User: The target is 5-formyltetrahydrofolate cyclo-ligase from Falseniella ignava.

Target sequence: MDKAELRQNTLTQLANLTGSEREAAELNLMNQFETLIKQRGYRKIGFYYGKFPELTTTKFFEKFPEIDFYLPRIMPKRQLRFHLYKVGDSLEEEWGIPQPIESAPDLDVNELDLLIVPGVAFEPAGYRVGFGGGYYDRVLKDLKTPTVSLIFKEQWNQQRVWELNEFDLPVQQVIIDQRETISE

Starting binder sequence: METKKTYEIKVANPDTDEYVERKADTLKEAFKIIDESLAESWNDDDEGPVVRGFIYPLEGDELQPYNIY

Folding the sequences together gives this model.
């Protein structure tokens, strides 16, 4: 299956995940994230600003005020810089995507304790189909920081159904929502 | 009754401040338009132009920007 078709199908499925079922999935991911950060003692965490149909990431920033969250700011040549974000800080909206202002404190991504990596579709070796911009493939190149993706079940593929190229790099761990299904 | 939604897609190249504004009748078509725009922008010494996408319903439910990174 080509990456574009998989991306389009997966994002459509995510857009159809709504209401209490989506809320249960997001809560489950939040609980798994909490367990991970407490077990590892992580303090400086790279995240992203996700909006529907992605994971709503602001809930994470609100729940863990003791964590220093760093969000990406888009730079030329498909680069990302990660800047500190505290709830209530000013954000720019470039093309509707919130990002930290340039003056917000930044760091090298290798200084993070953990990087949460976004994507559309994932598979057991940690490879992903991204949103098509190539930004995180550039971040992952030469990265030493541990990497995790937090995903909905709809994003999981038990077998990789797309071709890899030389620039595709895996995340180290994929955490899949274990939402409880209310059977009725 | 009619539950048809219309989506506005804006795909921008931050390096050039150029915009592509398109419309789609389904989310799948909207995502396809964004993918096609990204593919057209990809090819410049491994550094290709940066493209950002947005998906907004013109009628109906509010929709969030499409993430490109």
């Amino acid at each position: 299956m080509d990456k574009a078709e998989l991306r389009q199908n997966t994002l459509t499925q995510l857009a159809n995940l709504t209401g209490s079922e989506r809320e249960a999935a997001e809560l489950n991911l939040m609980n798994q994230f909490e367990t991970l950060i407490k077990q590892r003692g992580y303090r400086k965490i790279g995240f992203y600003y996700g909006k529907f149909p992605e994971l709503t990431t602001t809930k994470f920033f609100e729940k863990f005020p003791e964590i220093d969250f760093y969000l990406p700011r888009i730079m030329p040549k498909r680069q990302l810089r990660f800047h500190l974000y505290k709830v209530g800080d000013s954000l720019e909206e470039e093309w509707g995507i919130p990002q930290p202002i340039e003056s917000a404190p930044d760091l090298d991504v290798n200084e993070l304790d953990l990087l949460i990596v976004p994507g559309v579709a994932f598979e057991p070796a940690g490879y992903r189909v991204g949103f098509g911009g190539g930004y995180y493939d550039r971040v992952l190149k030469d990265l030493k920081t541990p990497t995790v993706s937090l995903i909905f079940k709809e994003q999981w593929n038990q077998q990789r159904v797309w071709e890899l190229n030389e620039f595709d790099l895996p995340v180290q761990q994929v955490i899949i929502d274990q939402r409880e299904t209310i059977s009725e | 009754m009619e539950t048809k939604k219309t989506y506005e897609i804006k795909v921008a190249n931050p390096d050039t401040d150029e915009y592509v504004e398109r419309k789609a009748d389904t989310l799948k078509e909207a995502f396809k338009i964004i993918d096609e725009s990204l593919a057209e922008s990809w090819n410049d010494d491994d550094e290709g132009p940066v493209v950002r996408g947005f998906i907004y319903p013109l009628e109906g439910d509010e929709l969030q920007p499409y993430n490109i990174y």

Advisor: All structures and binding outcomes here are computed predictions, not assay results.

User: Can you help me understand how V50R affects the binder's recognition of the target?

Advisor: Predicted recognition looks essentially the same. The edit puts a long, positive side chain in a binder loop, but neither version settles into a reliable placement on the target, so there are no contacts to compare. The starting design remains the reference.

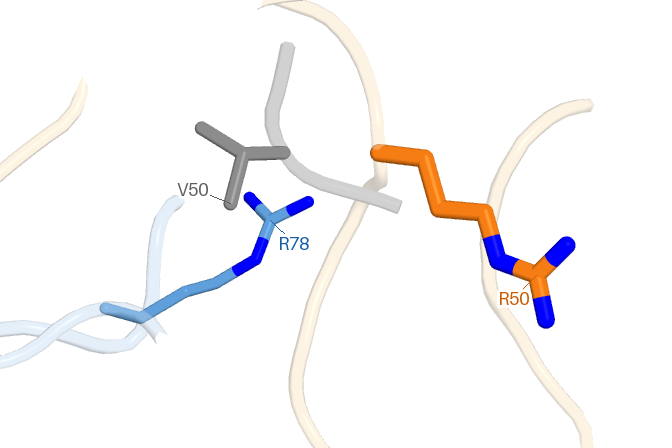
V50R near target R78, with the old side chain in gray, the new one in orange and target residues in blue. Only one of the repeated predictions is pictured each time, with dashes for its possible hydrogen bonds; the description keeps to bonds found in a majority of the models.

User: What happens to affinity when K28A, V50G and R52A are introduced together?

Advisor: Predicted affinity rises, and the binder now has a well-defined position. A28, in its helix, packs against target E5 and Q8 and makes a backbone hydrogen bond to Q8. G50 grazes target R78, while A52, on a strand, rests against target Y135. Smaller, uncharged residues may allow a closer approach, though no single edit can be credited. This candidate becomes the reference.

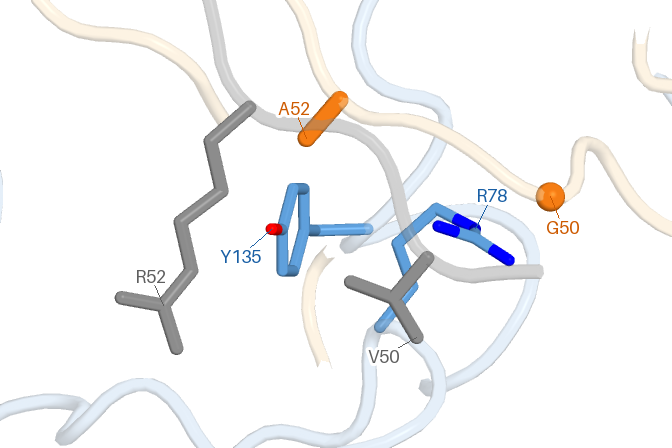
R52A and V50G with target R78 and Y135.

User: Evaluate F31L: better binder, worse binder, or equivalent?

Advisor: A much worse binder, by prediction. In the reference, F31 reaches from the binder's helix to target A4, R7, L11 and F131. With leucine, the binder has no dependable placement. Leucine is still hydrophobic, so this patch may need the size and flat face of the ring.

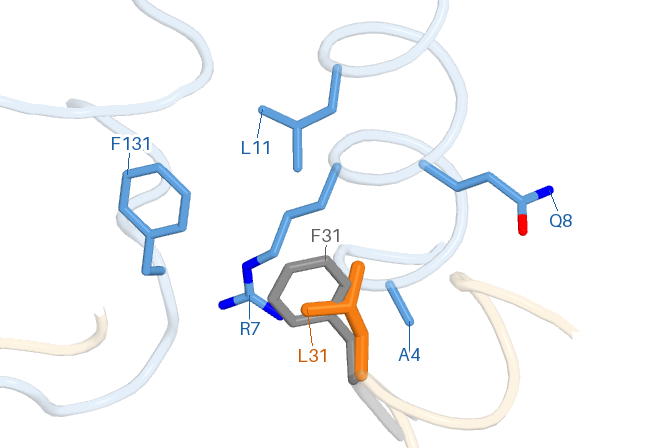
F31L with target A4, R7, Q8, L11 and F131.

User: Does P14Y compromise recognition of the target?

Advisor: Yes, predicted recognition is compromised. Binder P14 sits in a loop and only brushes target R78, yet with tyrosine the docking becomes uncertain. So faint a contact does not explain the loss; proline may be holding the loop in shape.

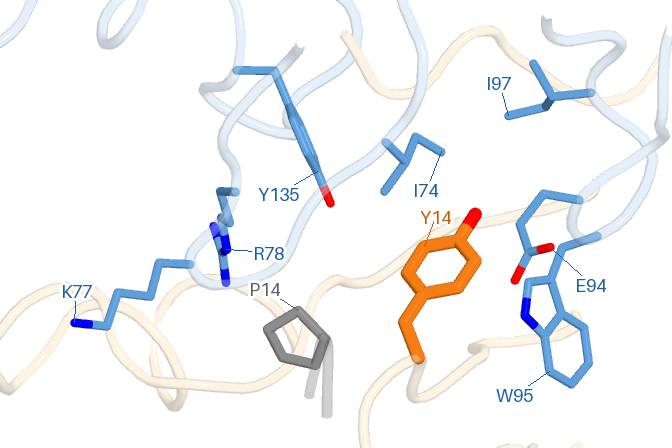
P14Y with target I74, R78, W95 and neighbouring residues.

User: Would D17S strengthen the binder's grip?

Advisor: No, it is predicted to weaken it. D17, on a binder strand, lies near target E94, and serine would remove that pairing of negative charges. Yet the candidate has no clear binding position, a result the contacts leave unexplained.

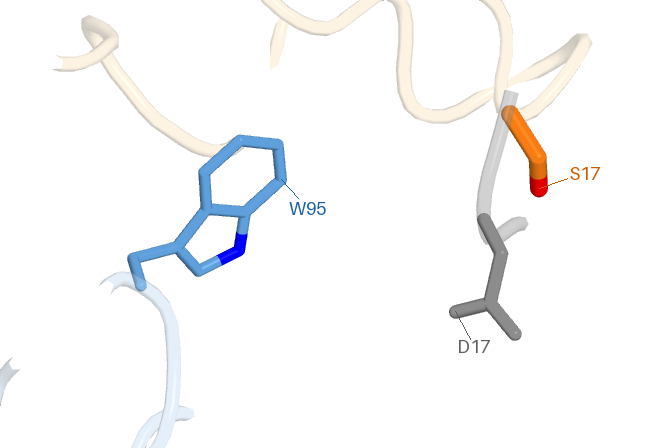
D17S with target W95.

User: Does the F31Y candidate hold onto the target as well as the reference?

Advisor: No, it is expected to hold on far less well, and its placement is unresolved. Tyrosine keeps the ring that meets target A4, R7, L11 and F131 but adds a hydroxyl. The patch may lack room for that group, or a partner to hydrogen bond with it.

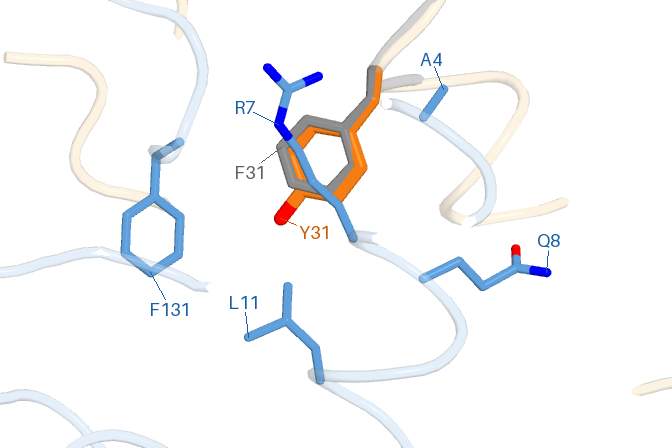
F31Y with target A4, R7, Q8, L11 and F131.

User: How do P14S, F31Y and P49G together affect recognition?

Advisor: Predicted recognition suffers badly, and no trustworthy complex emerges. The binder gives up two loop prolines: P14, which skims target R78, and P49, which packs against R78 and hydrogen bonds to it through the backbone. Both loops may loosen, but F31Y alone already causes a large drop, so the cost of the other edits is unknown.

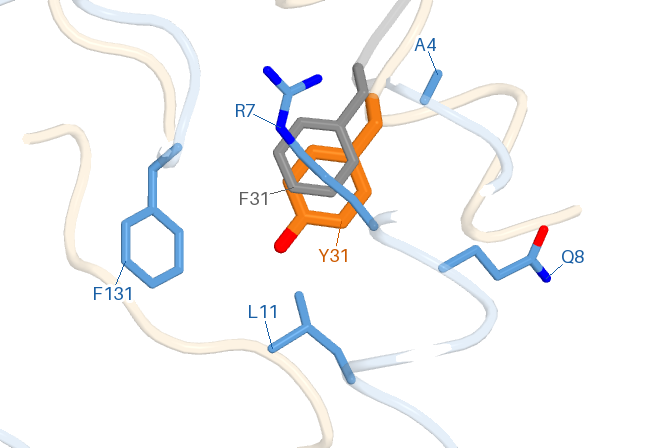
F31Y with target A4, R7, Q8, L11 and F131.

User: What happens to affinity with P49N?

Advisor: Computed affinity falls, and the binder's position becomes ambiguous. Asparagine could in principle keep the backbone hydrogen bond to target R78. It lacks proline's rigid, nonpolar ring, however, which probably both sets the loop's shape and supplies the packing against that arginine.

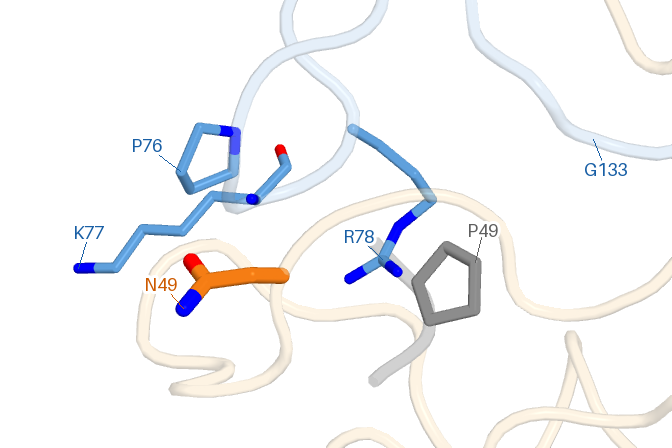
P49N with target P76, K77, R78 and G133.

User: Is a candidate with T26V, F31M and F54L better, worse, or equivalent?

Advisor: Far worse in the prediction, with no settled docking. Binder T26, in a loop, only just reaches target Q8, but F31 covers the patch around target L11 and F131, and F54, on a strand, lies against target W95. Losing both rings is a plausible cause, though the edits cannot be separated.

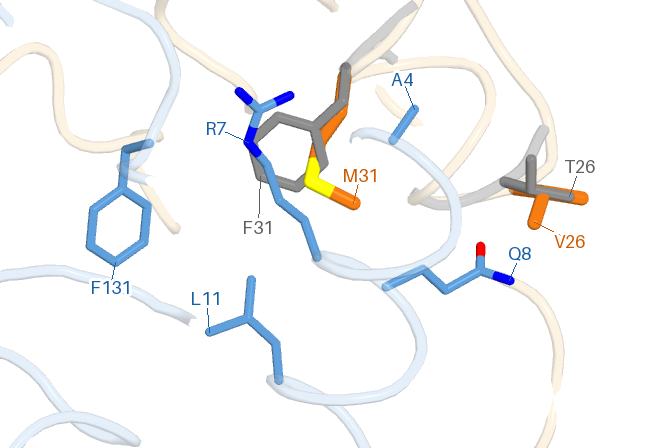
F31M and T26V with target A4, R7, Q8, L11 and F131.

User: Do A28Y, V51D and Y66K compromise recognition?

Advisor: Yes, modelled recognition declines and the placement turns unreliable. Tyrosine adds bulk where binder A28 fits against target E5 and Q8. Aspartate adds charge where V51, in a binder loop, lightly touches target R78. Lysine replaces Y66, whose ring extends from a binder strand to target P53 and F131. That nonpolar surface seems a poor home for a charge, but any of these edits could be responsible.

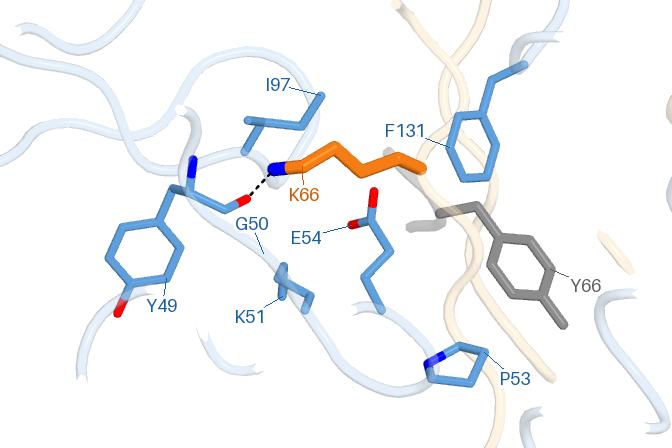
Y66K with target K51, P53, F131 and neighbouring residues.

User: Would F54A tighten the grip on the target?

Advisor: No, the predicted grip weakens, and the binder no longer docks convincingly. Its F54 packs against target W95, and alanine's methyl group is probably too short to replace that contact between rings.

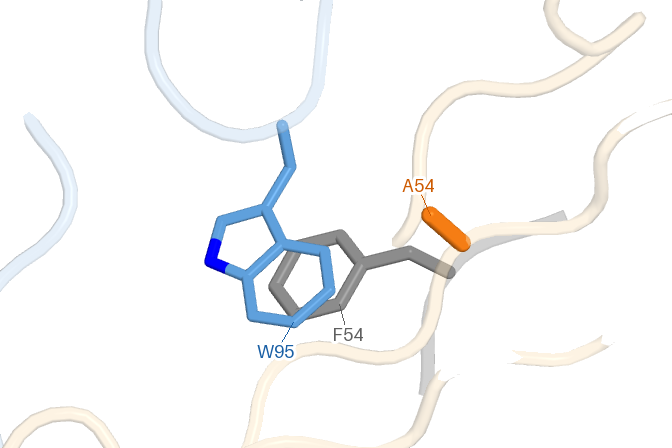
F54A with target W95.

User: Does the F31E candidate still hold on as well as the reference?

Advisor: No, its computed hold is far weaker, with no well-defined position. Glutamate might seem a partner for target R7, but it brings a charge to the nonpolar side chains of target A4, L11 and F131. Every replacement tried here fares badly, which suggests a close fit to phenylalanine.

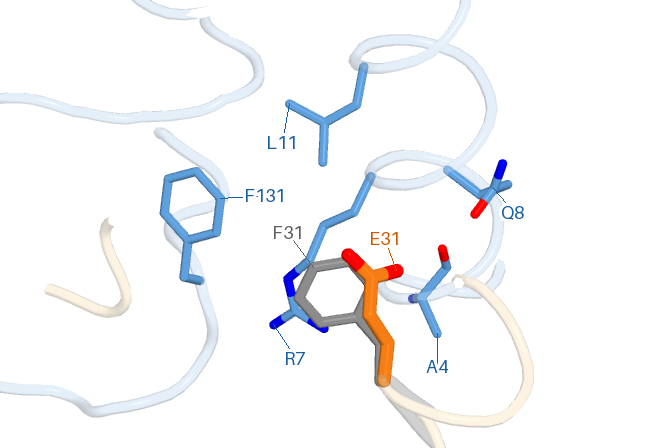
F31E with target A4, R7, Q8, L11 and F131.

User: What effect do A12P, A28T and P65A have on recognition?

Advisor: Predicted recognition suffers, and the binding arrangement is left in doubt. In the reference, binder A12 touches target W95, A28 meets target E5 and Q8, and P65, in a loop, packs against target G96 and I97. Proline could disrupt the strand at position 12, and branched threonine is less suited to a helix than alanine. Neither inference is tested alone, and nor is P65A.

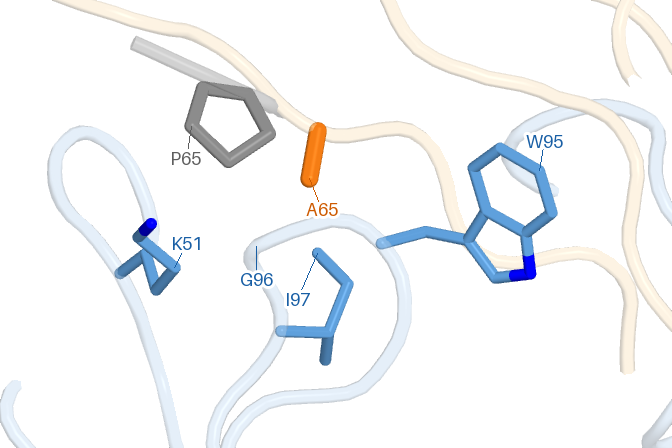
P65A with target K51, W95, G96 and I97.

User: What happens to affinity when F54Y is introduced?

Advisor: Predicted affinity falls, and the docking is again unclear. The binder keeps a ring that could meet target W95, but gains a polar tip. Since alanine also does worse, this position appears to prefer a ring that is wholly nonpolar.

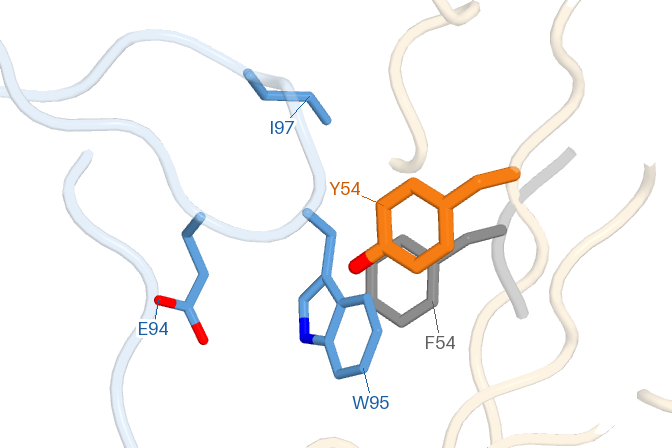
F54Y with target E94, W95 and I97.

User: Evaluate P65G: better, worse, or equivalent?

Advisor: A much better binder, as modelled. Proline's packing against target G96 and I97 gives way to a hydrogen bond between the backbones of binder G65 and target F52. Glycine offers flexibility and a backbone NH that proline lacks, which may permit the pairing.

The whole binder shifts too. Its N13 gains a hydrogen bond and its D15 a salt bridge to target R78, while its P14 now packs against target W95. Binder D17 no longer sits close to the like charge of target E94. The costs are binder K10's contact with W95 and binder E47's salt bridge to target K141. This candidate is the new reference.

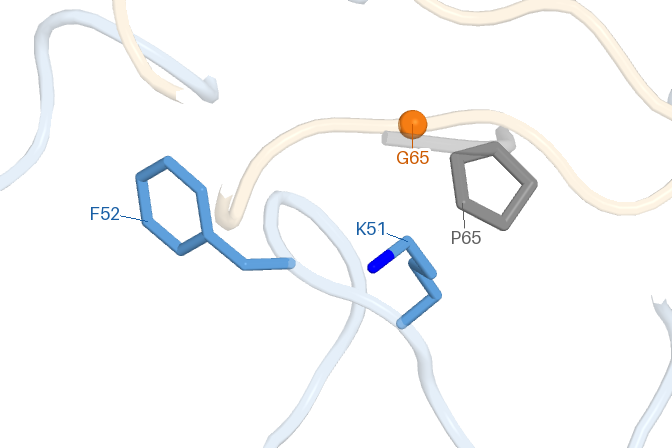
P65G with target K51 and F52.

User: Do L27V, G48D and P49E compromise recognition?

Advisor: Yes, predicted recognition is severely compromised, with no credible placement. L27, in the binder's helix, packs against target Q8 and L11. In the binder's loop, the G48 backbone hydrogen bonds to target R78 and R138, while P49 bonds to R138 through its backbone and touches target F167. Acids might seem suited to those arginines, but replacing glycine and proline may distort the backbone that binds them. The shorter valine could also contribute.

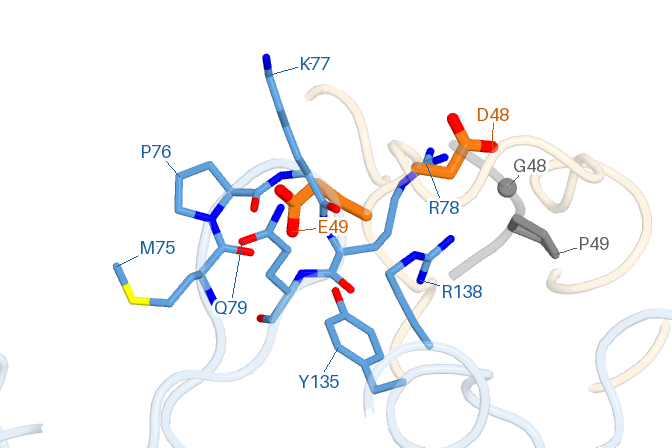
P49E and G48D with target R78, Y135, R138 and neighbouring residues.

User: Would D17F, I34T and V51L strengthen the grip?

Advisor: No, the expected grip is much weaker, and the binder's position is undetermined. In the reference, binder D17 has only a glancing contact with target W95, I34 packs from the helix against target G132, and V51 forms a backbone-to-backbone hydrogen bond with target G133. Threonine may weaken the packing, or leucine disturb the close approach to these glycines, but the cause is not isolated.

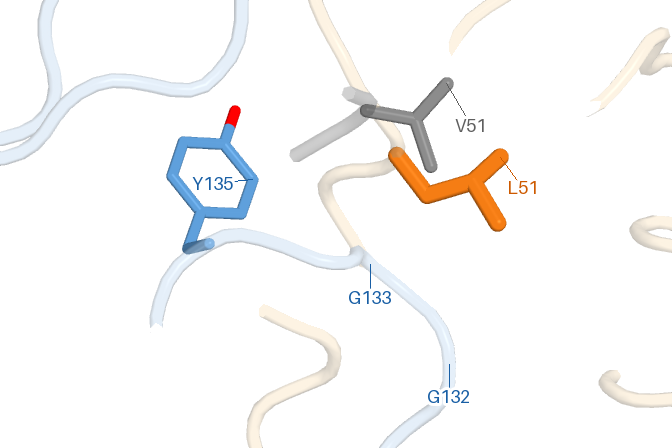
V51L with target G132, G133 and Y135.

User: Does a candidate with L38R, W42Y and L63E hold on as well as the reference?

Advisor: Yes, and it is predicted to hold on better. L38, in the binder's helix, only grazes target G132 and G133, whereas R38 packs against G132 and hydrogen bonds to its backbone, despite lying near the positive target R7. In the binder's loops, Y42 trades tryptophan's packing on target F167 for a light touch on target R78. E63 loses a backbone hydrogen bond to target K51 and just brushes K51 and F52. Binder A28 also loses contact with target E5. The arginine's new bond is a plausible source of the gain, but it is not tested alone. All three edits enter the reference.

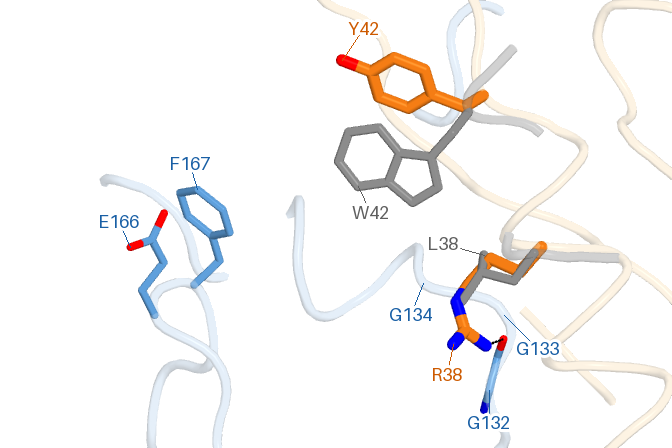
L38R and W42Y with target G132, G133, F167 and neighbouring residues.

User: Which design is best overall?

Advisor: That last candidate, which carries K28A, L38R, W42Y, V50G, R52A, L63E and P65G. It is predicted to bind far better than the start, with a well-defined interface.

Its sequence: METKKTYEIKVANPDTDEYVERKADTLAEAFKIIDESRAESYNDDDEGPGVAGFIYPLEGDEEQGYNIY

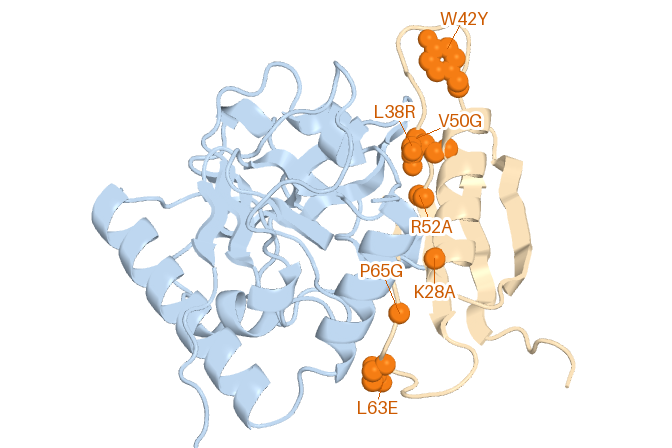
The whole final complex, with the target pale blue, the binder pale orange and side chains that differ from the start as orange spheres.

User: What does this target want from a binder?

Advisor: The predictions most clearly favor phenylalanine at binder position 31, against target A4, R7, L11 and F131, and glycine at 65, pairing with the backbone of target F52. They also favor phenylalanine at 54, beside target W95, and, as tested before the shift, prolines at 14 and 49.

Other contacts are modelled but not tested singly. Binder L27 and a small A28 fit against target Q8, Y66 and I68 cover target F131, and Y69 packs among target P72, L80, I97, Y135 and Y136. Binder K32 and D35 form salt bridges with target D2 and R7, and binder D15 and E47 do so with target R78. Binder R38 and V51 hydrogen bond to the backbone of target G132 and G133, respectively.

The predictions argue against shrinking the rings at 31 and 54, giving either a hydroxyl, or placing a charge at 31. They also discourage judging an edit by charge alone: removing the apparent repulsion at binder D17 lowers predicted binding, while the best design tolerates its R38 beside target R7.